The target is a metallopeptidase family protein from the PVC group.

Target sequence: MTPIWKWMLKVGTDEVAAVLRALPPDVKRRAEVVPIVFEQRPSRALRADGIEADTLGLFLGPSSLDDPGASPLPPQIILFLENIRDASGDDERSFRKEIRKTLLHELGHALGWEEAELAERHLD

Starting minibinder sequence: MSSPRERVKRLLAELSAESDDDDGNEFAILFNGKEITPDSDFSEEEIEEIVDLLESVLKRLFRQ

This is the structural model for those sequences.
Amino acid sequence: MTPIWKWMLKVGTDEVAAVLRALPPDVKRRAEVVPIVFEQRPSRALRADGIEADTLGLFLGPSSLDDPGASPLPPQIILFLENIRDASGDDERSFRKEIRKTLLHELGHALGWEEAELAERHLD
Amino acid sequence: MSSPRERVKRLLAELSAESDDDDGNEFAILFNGKEITPDSDFSEEEIEEIVDLLESVLKRLFRQ
């Protein structure tokens, strides 16, 4: 584990915990069961499927409101920490803010929220 | 017969090998706010869910 990865992982882990702690209890129960996968960059397999190399986050699987029956994939959120850091400013505070924004956006997809619901719930 | 906890260790080793094959693309997985490692202290119920999760992640890396 490289020093920079170790630092990004610590910041990401701490920020995920902070986001989940701030959610209303009913939302928190639904959100905390969604696994969070941290990766440096999109994997080779994801890029082969058309995911852009500079993608910040991704939600895989059906949302809690959608059940198309097309894929039995367990829901999961992927945060690409190196890409998030590259999109943020040079400081840890900027990095934390970008992690939070990316996570909340992907949580909205996982929970089946539309953009208006995300704004109403203060989940930038 | 291997235990679910031993299966977690093997799946983590397989995922680490895939990371090495993908130019050392580092990863970590949080479940219920805690990182999944060989030393993590999860309940037996959580371990069963973790096995399913790790298998899903591994299948995704192989394009299923």
């Amino acid at each position: 584990m490289t020093p920079i990865w170790k630092w990004m992982l610590k910041v990401g882990t701490d920020e995920v915990a902070a986001v989940l702690r701030a959610l209303p209890p009913d939302v928190k129960r639904r959100a905390e069961v969604v696994p969070i996968v941290f990766e440096q960059r999109p994997s080779r397999a994801l890029r082969a499927d058309g995911i852009e190399a500079d993608t910040l986050g991704l939600f895989l699987g059906p949302s809690s409101l959608d059940d198309p029956g097309a894929s039995p994939l367990p829901p999961q959120i992927i945060l690409f920490l190196e890409n998030i850091r590259d999109a943020s400013g040079d400081d840890e505070r900027s990095f934390r803010k970008e992690i939070r924004k990316t996570l909340l956006h992907e949580l909205g997809h996982a929970l089946g929220w539309e953009e208006a619901e995300l704004a109403e719930r203060h989940l930038d | 017969m291997s235990s679910p906890r031993e299966r977690v260790k093997r799946l983590l080793a397989e995922l680490s090998a895939e990371s090495d094959d993908d130019d050392g693309n580092e990863f970590a997985i949080l479940f219920n706010g805690k990182e999944i490692t060989p030393d993590s202290d999860f309940s037996e119920e959580e371990i069963e869910e973790i096995v399913d999760l790790l298998e899903s992640v591994l299948k995704r890396l192989f394009r299923q």

Every structure and binding outcome here comes from computation rather than experiment.

## Mutant 1

Problem: Would the binder's Asn32His mutant be a stronger or weaker candidate for binding the target?

Solution: Neither; it is predicted to be about equivalent. Both asparagine and histidine only graze target Glu32 and Val33 from this loop position. The starting design stays.

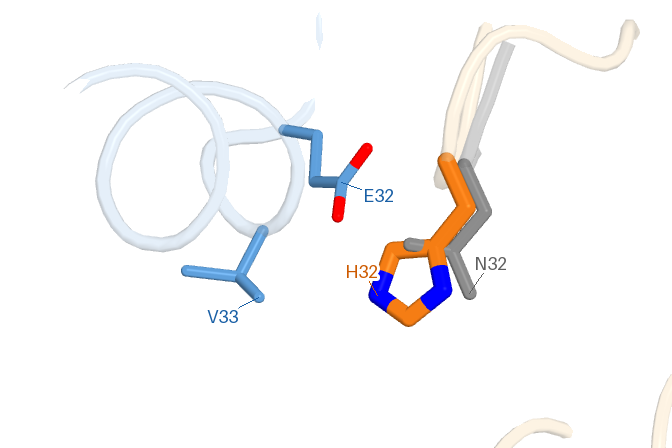
Asn32His beside target Glu32 and Val33, with the old side chain gray, the new one orange and target residues blue. Dashes in these pictures mark polar contacts in a single prediction; a bond that most other predictions lack is treated as absent in the text.

## Mutant 2

Problem: What do Asn25Gln and Glu35Pro together do to affinity?

Solution: They leave predicted affinity about unchanged and are not kept. Binder loop residue 25 loses its hydrogen bonds to the backbone of target Gln40 and Arg41, and residue 35 its faint contact with target Leu9. New contacts elsewhere, including binder Phe31 against target Pro35, may compensate.

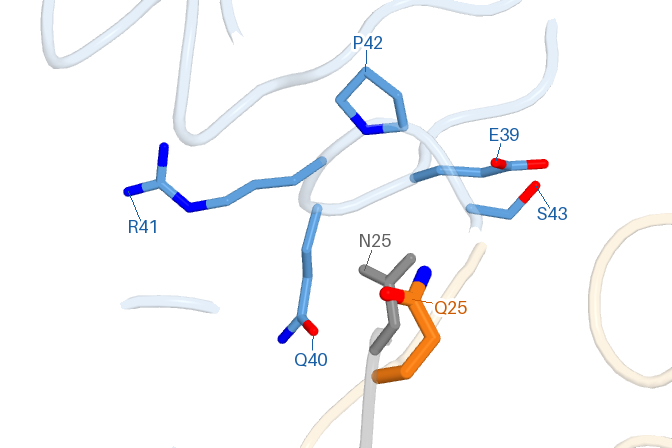
Asn25Gln with the target stretch from Glu39 to Ser43.

## Mutant 3

Problem: Assess whether Asn25Ser with Asn32Phe is likely to gain or lose affinity.

Solution: Likely neither; computed affinity holds. In a shifted pose, binder Ser25 lacks asparagine's hydrogen bonds, while Phe32 rests against target Glu32 and Val33, bonding backbone to backbone with the former. Gains and losses may cancel, and neither mutation is kept.

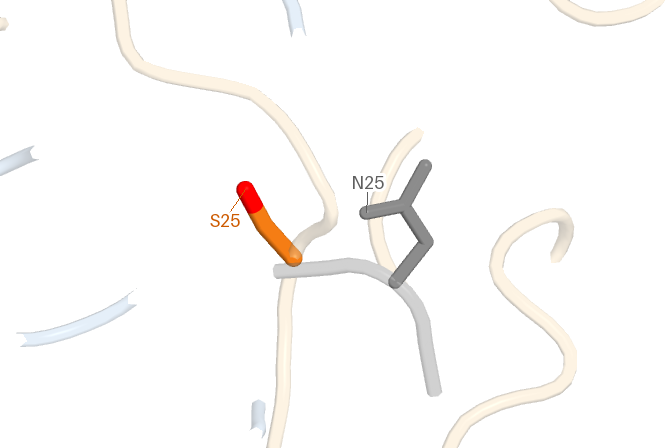
Asn25Ser, with the old binder laid onto the new pose and no target residue near enough to draw.

## Mutant 4

Problem: Are Phe27Tyr and Glu35Trp bad news for binding?

Solution: No, the prediction is neutral. Binder Tyr27 meets target Glu39, and the large Trp35 ring covers target Leu9, Thr13 and Phe38. However, binder Glu26 loses its hydrogen bonds to target Gln40, perhaps offsetting the extra packing. The starting design stays.

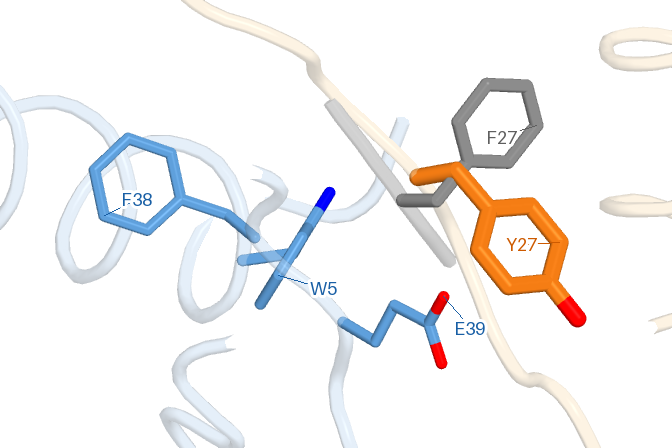
Phe27Tyr with target Trp5, Phe38 and Glu39.

## Mutant 5

Problem: Does Asp23Glu weaken or strengthen association with the target?

Solution: It does neither in the model and is not kept. The pose shifts, and this loop residue trades light contact with target Arg41 and Arg44 for a backbone hydrogen bond with target Thr2. Binder Asp22 loses its salt bridge to target Arg44.

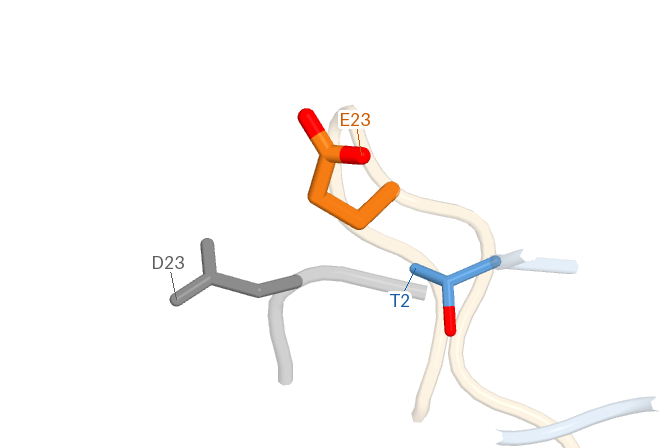
Asp23Glu with target Thr2, the old binder laid onto the new pose.

## Mutant 6

Problem: Would Asp22Asn with Leu53Val make a stronger or weaker candidate?

Solution: Neither; predicted binding is similar, so the starting design stays. Uncharged binder Asn22 lets go of target Ser43 and Arg44, suggesting that the salt bridge is dispensable. In the binder's second helix, the smaller Val53 still reaches target Pro35.

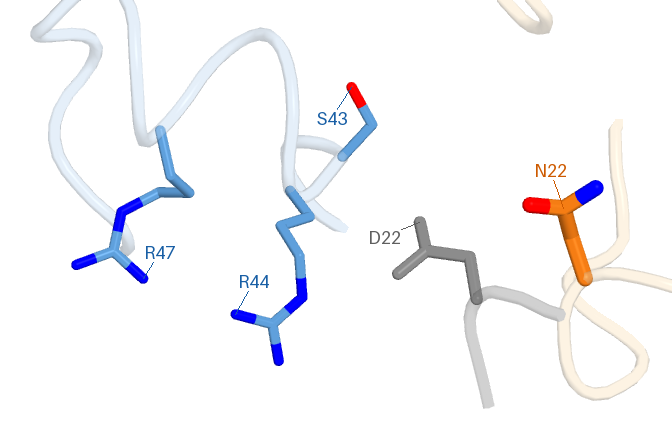
Asp22Asn with target Ser43, Arg44 and Arg47.

## Mutant 7

Problem: Say what Glu26Pro with Leu30Val does to affinity.

Solution: Predicted affinity stays about level, and neither is kept. The pose shifts, and binder Pro26, which has no backbone NH, loses the hydrogen bonds to target Gln40. Binder Val30 gives up leucine's packing against target Thr13, Val16, Ile36 and Phe38 but retains the strand's backbone bond to Ile36. The contacts do not explain why these losses cost so little.

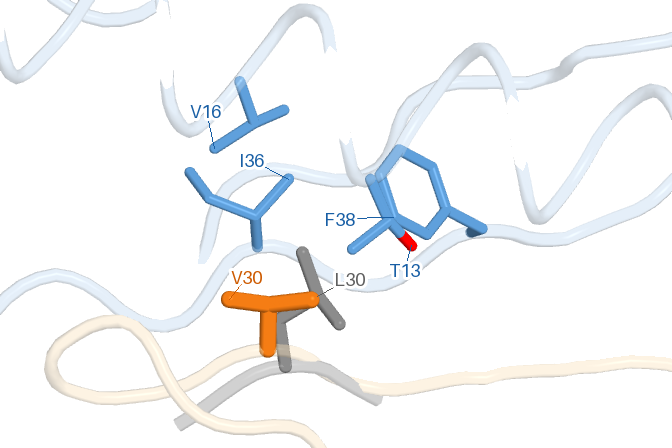
Leu30Val with target Thr13, Val16, Ile36 and Phe38.

## Mutant 8

Problem: Is the Gly33Glu mutant likely to gain or lose affinity?

Solution: It is predicted to gain. Glycine offers no lasting contact from this loop, whereas glutamate lies against target Leu20 and forms a salt bridge with target Lys28. These additions seem to outweigh the like charge of nearby target Glu32. This mutant becomes the best design so far.

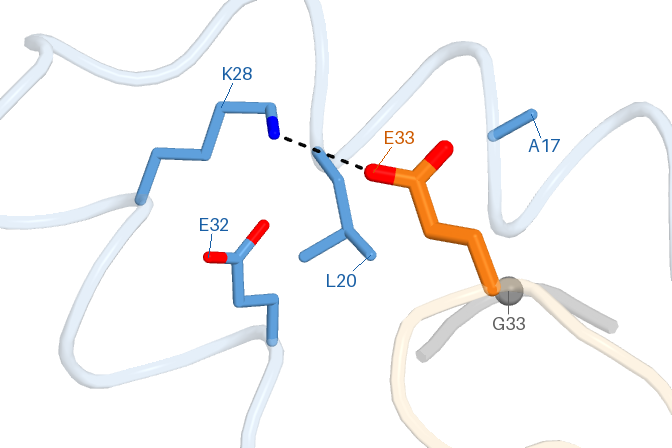
Gly33Glu with target Ala17, Leu20, Lys28 and Glu32.

## Mutant 9

Problem: Is Leu53Ile bad news for binding?

Solution: No, modelled binding roughly matches the best design so far. Leucine touches target Pro35 and Gln76, and the equally hydrophobic isoleucine keeps the Pro35 contact, which appears sufficient. The mutation is not kept.

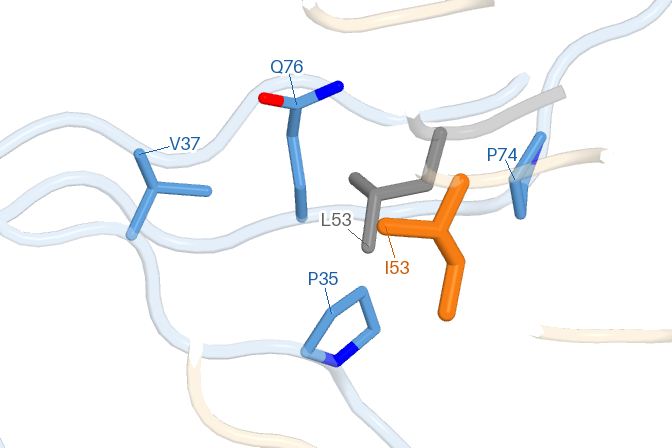
Leu53Ile with target Pro35, Val37, Pro74 and Gln76.

## Mutant 10

Problem: Do Leu30Phe and Leu53Phe weaken or strengthen the association?

Solution: They greatly weaken it in the prediction and are dropped. The binder can no longer be placed reliably, so its new contacts are unknown. The leucines sit against target Thr13, Val16 and Phe38, and Pro35 and Gln76, respectively. Rings may be too bulky there, though neither mutation can be blamed alone.

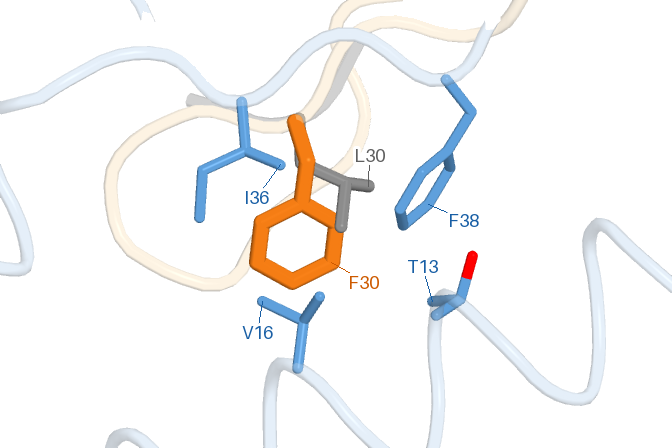
Leu30Phe with target Thr13, Val16, Ile36 and Phe38.

## Mutant 11

Problem: Would Leu53Tyr with Leu61Ser make a stronger or weaker candidate?

Solution: Weaker, the prediction suggests, so both are dropped. Binder Tyr53 keeps contact with target Pro35 and hydrogen-bonds to the backbone of target Val33, but leaves Gln76. Further along the helix, Ser61 loses leucine's contact with target Glu39. Either the added bulk or the lost packing could be responsible.

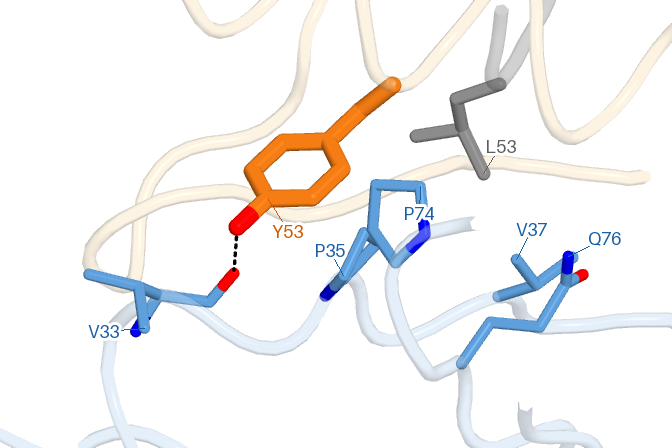
Leu53Tyr with target Val33, Pro35, Val37, Pro74 and Gln76.

## Mutant 12

Problem: What does Asn25Gln alone do to the affinity of the best design so far?

Solution: It raises predicted affinity and is carried forward with Gly33Glu. The contacts offer no clear reason: residue 25 loses a backbone hydrogen bond to target Gln40, while binder Glu26 switches a hydrogen bond from target Trp5 to Thr2. Its neutral showing in mutant 2 comes with Glu35Pro and without Gly33Glu, so context may matter.

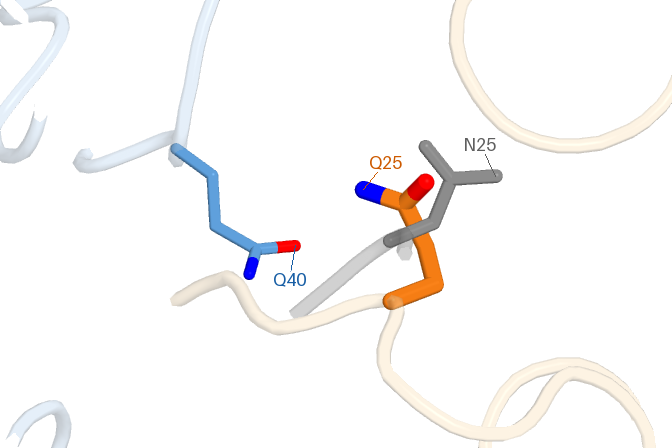
Asn25Gln with target Gln40.

## Mutant 13

Problem: Assess whether Ala28Gln with Leu61Gln is likely to gain or lose affinity.

Solution: A large loss is predicted, and neither is kept. Binder strand residue 28 retains its contact with target Leu9 and backbone bond with Phe38, even adding a hydrogen bond to Thr13. Binder Gln61 only brushes target Glu39. A long polar side chain may fit poorly in alanine's place, but this pair cannot isolate the cause.

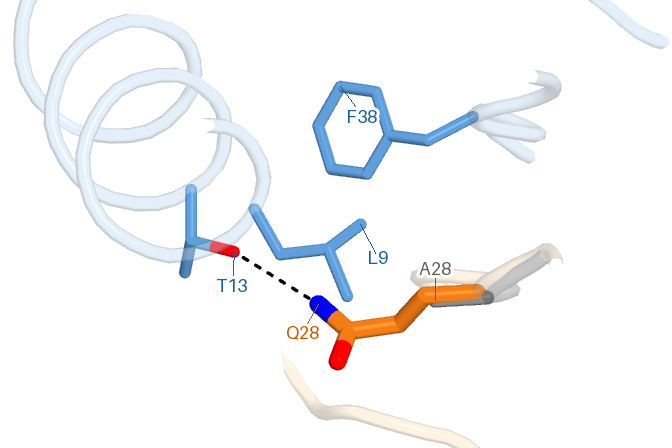
Ala28Gln with target Leu9, Thr13 and Phe38.

## Mutant 14

Problem: Is Phe27Glu bad news for binding?

Solution: Yes, predicted binding suffers badly, and the mutation is dropped. Phenylalanine skims target Trp5 and Phe38, whereas glutamate lies against target Glu39, where like charges probably repel. The pose shifts, and binder Leu61 loses its own contact with that residue.

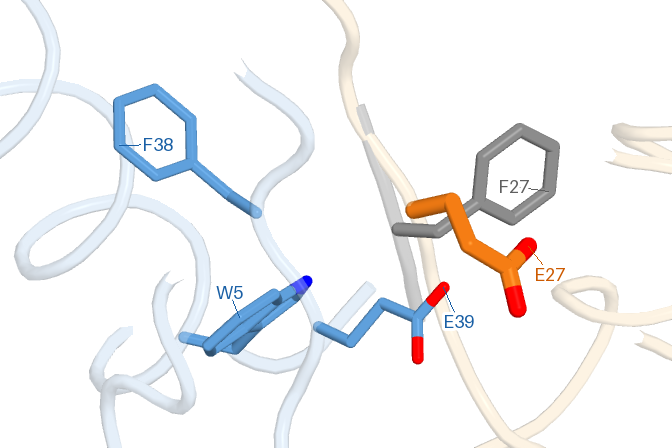
Phe27Glu with target Trp5, Phe38 and Glu39.

## Mutant 15

Problem: Do Glu26Asp and Leu53His weaken or strengthen the association?

Solution: They weaken the modelled association and are dropped. The shorter binder Asp26 loses hydrogen bonds to target Thr2 and Gln40 and most contact with Trp5. Binder His53 sets a polar ring against target Pro35 and Pro74. Either change could contribute.

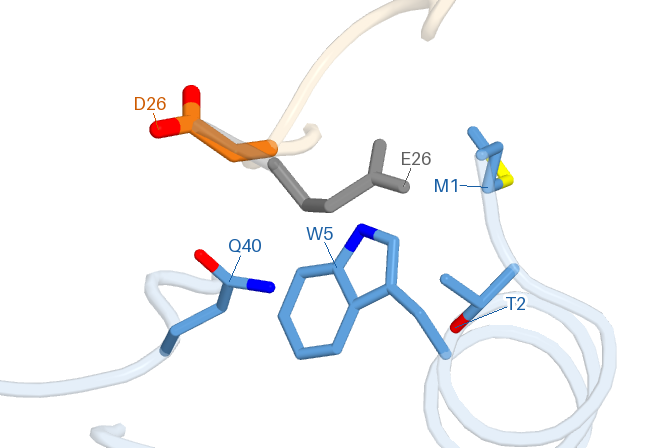
Glu26Asp with target Met1, Thr2, Trp5 and Gln40.

## Mutant 16

Problem: Would Phe27Met with Arg60Ile make a stronger or weaker candidate?

Solution: Stronger, by prediction, and both join the best design so far. Binder Met27 settles against target Glu39 without bringing a negative charge. Helix residue 60 gives up a salt bridge to target Glu39, a hydrogen bond to Gln76 and its old packing for hydrophobic contact with target Leu73. Binder Asp22 also regains target Ser43 and Arg44. The new packing may outweigh the lost bonds, but neither mutation earns sole credit.

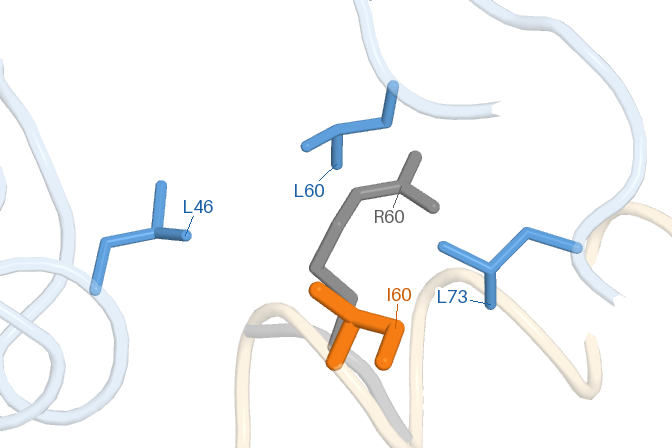
Arg60Ile with target Leu46, Leu60 and Leu73, the old binder laid onto the new pose.

## Mutant 17

Problem: Say what Leu61Gln alone does to affinity.

Solution: It leaves computed affinity about unchanged and is not kept. Glutamine loses target Ile78 but holds Leu46 and Ser43, and hydrogen-bonds to target Glu39. This tolerance points to Ala28Gln as the trouble in mutant 13, although the surrounding design differs.

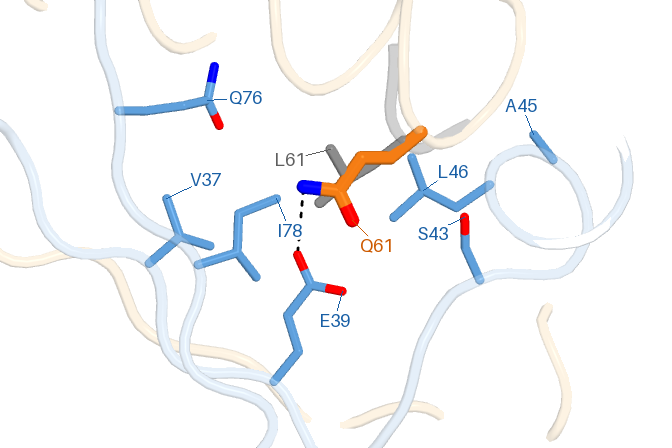
Leu61Gln with target residues including Glu39, Ser43, Leu46 and Ile78.

## Mutant 18

Problem: Is Gln25Met with Leu53Gln likely to gain or lose affinity?

Solution: It is expected to lose a great deal, so both are dropped. Binder Met25 touches target Gln40 and Arg41 but cannot replace the hydrogen bonds that Gln25 now makes to their backbone. Binder Gln53 leaves target Gln76 and puts a polar group by nonpolar Pro35. Both are plausible costs.

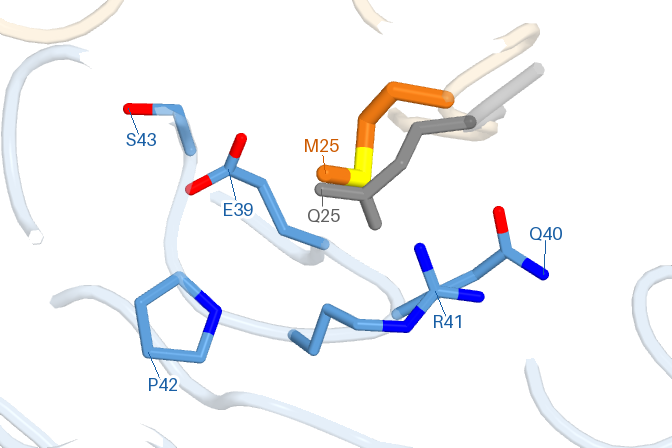
Gln25Met with the target stretch from Glu39 to Ser43.

## Mutant 19

Problem: Are Glu26Asp and Ala28Gln together bad news for binding?

Solution: Yes, predicted binding falls sharply, and neither is kept. No dependable binding arrangement emerges. Shortening binder Glu26 may loosen its hold on target Met1, Thr2 and Trp5, while enlarging Ala28 may crowd target Leu9. Each mutation appears in an earlier losing pair, but neither is tested alone.

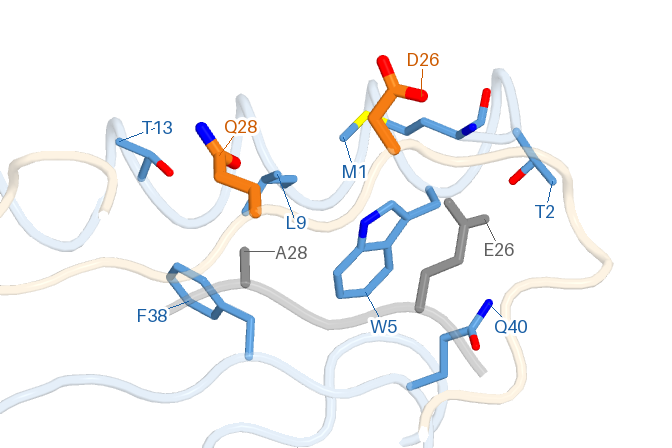
Glu26Asp and Ala28Gln with target Met1, Thr2, Trp5, Leu9, Thr13, Phe38 and Gln40, the mutant laid onto the earlier design's pose.

## What the target wants

The best design overall is mutant 16, which carries Asn25Gln, Phe27Met, Gly33Glu and Arg60Ile and is predicted to bind far better than the start.

Final sequence: MSSPRERVKRLLAELSAESDDDDGQEMAILFNEKEITPDSDFSEEEIEEIVDLLESVLKILFRQ

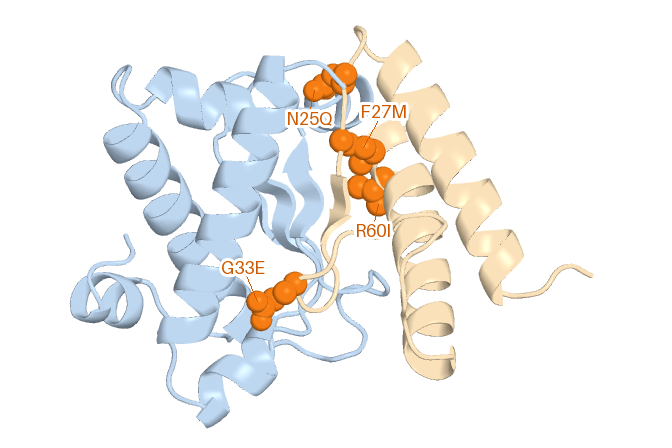
The final complex, with the target pale blue, the binder pale orange and side chains that differ from the start as orange spheres.

The predictions favor a binder strand whose Ala28 and Leu30 pair with the backbone of target Phe38 and Ile36, with binder Ile29 against target Val37. In the flanking loops, they favor glutamate at 33 to reach target Leu20 and Lys28, glutamine at 25 beside target Gln40 and Arg41, and uncharged methionine at 27 beside target Glu39. Binder Glu26 holds the start of the target chain, although proline is tolerated in one pair.

On the binder's second helix, they favor an aliphatic side chain at 53 against target Pro35 and, alongside Met27, isoleucine at 60 against target Leu73. Position 61 accepts leucine or glutamine, and binder positions 22, 23, 32 and 35 tolerate the changes tried.

The clearest thing to avoid is glutamate at 27. Paired mutations also argue, less directly, against glutamine at 28, aspartate at 26, phenylalanine at 30, methionine at 25, serine at 61, and aromatic or polar residues at 53.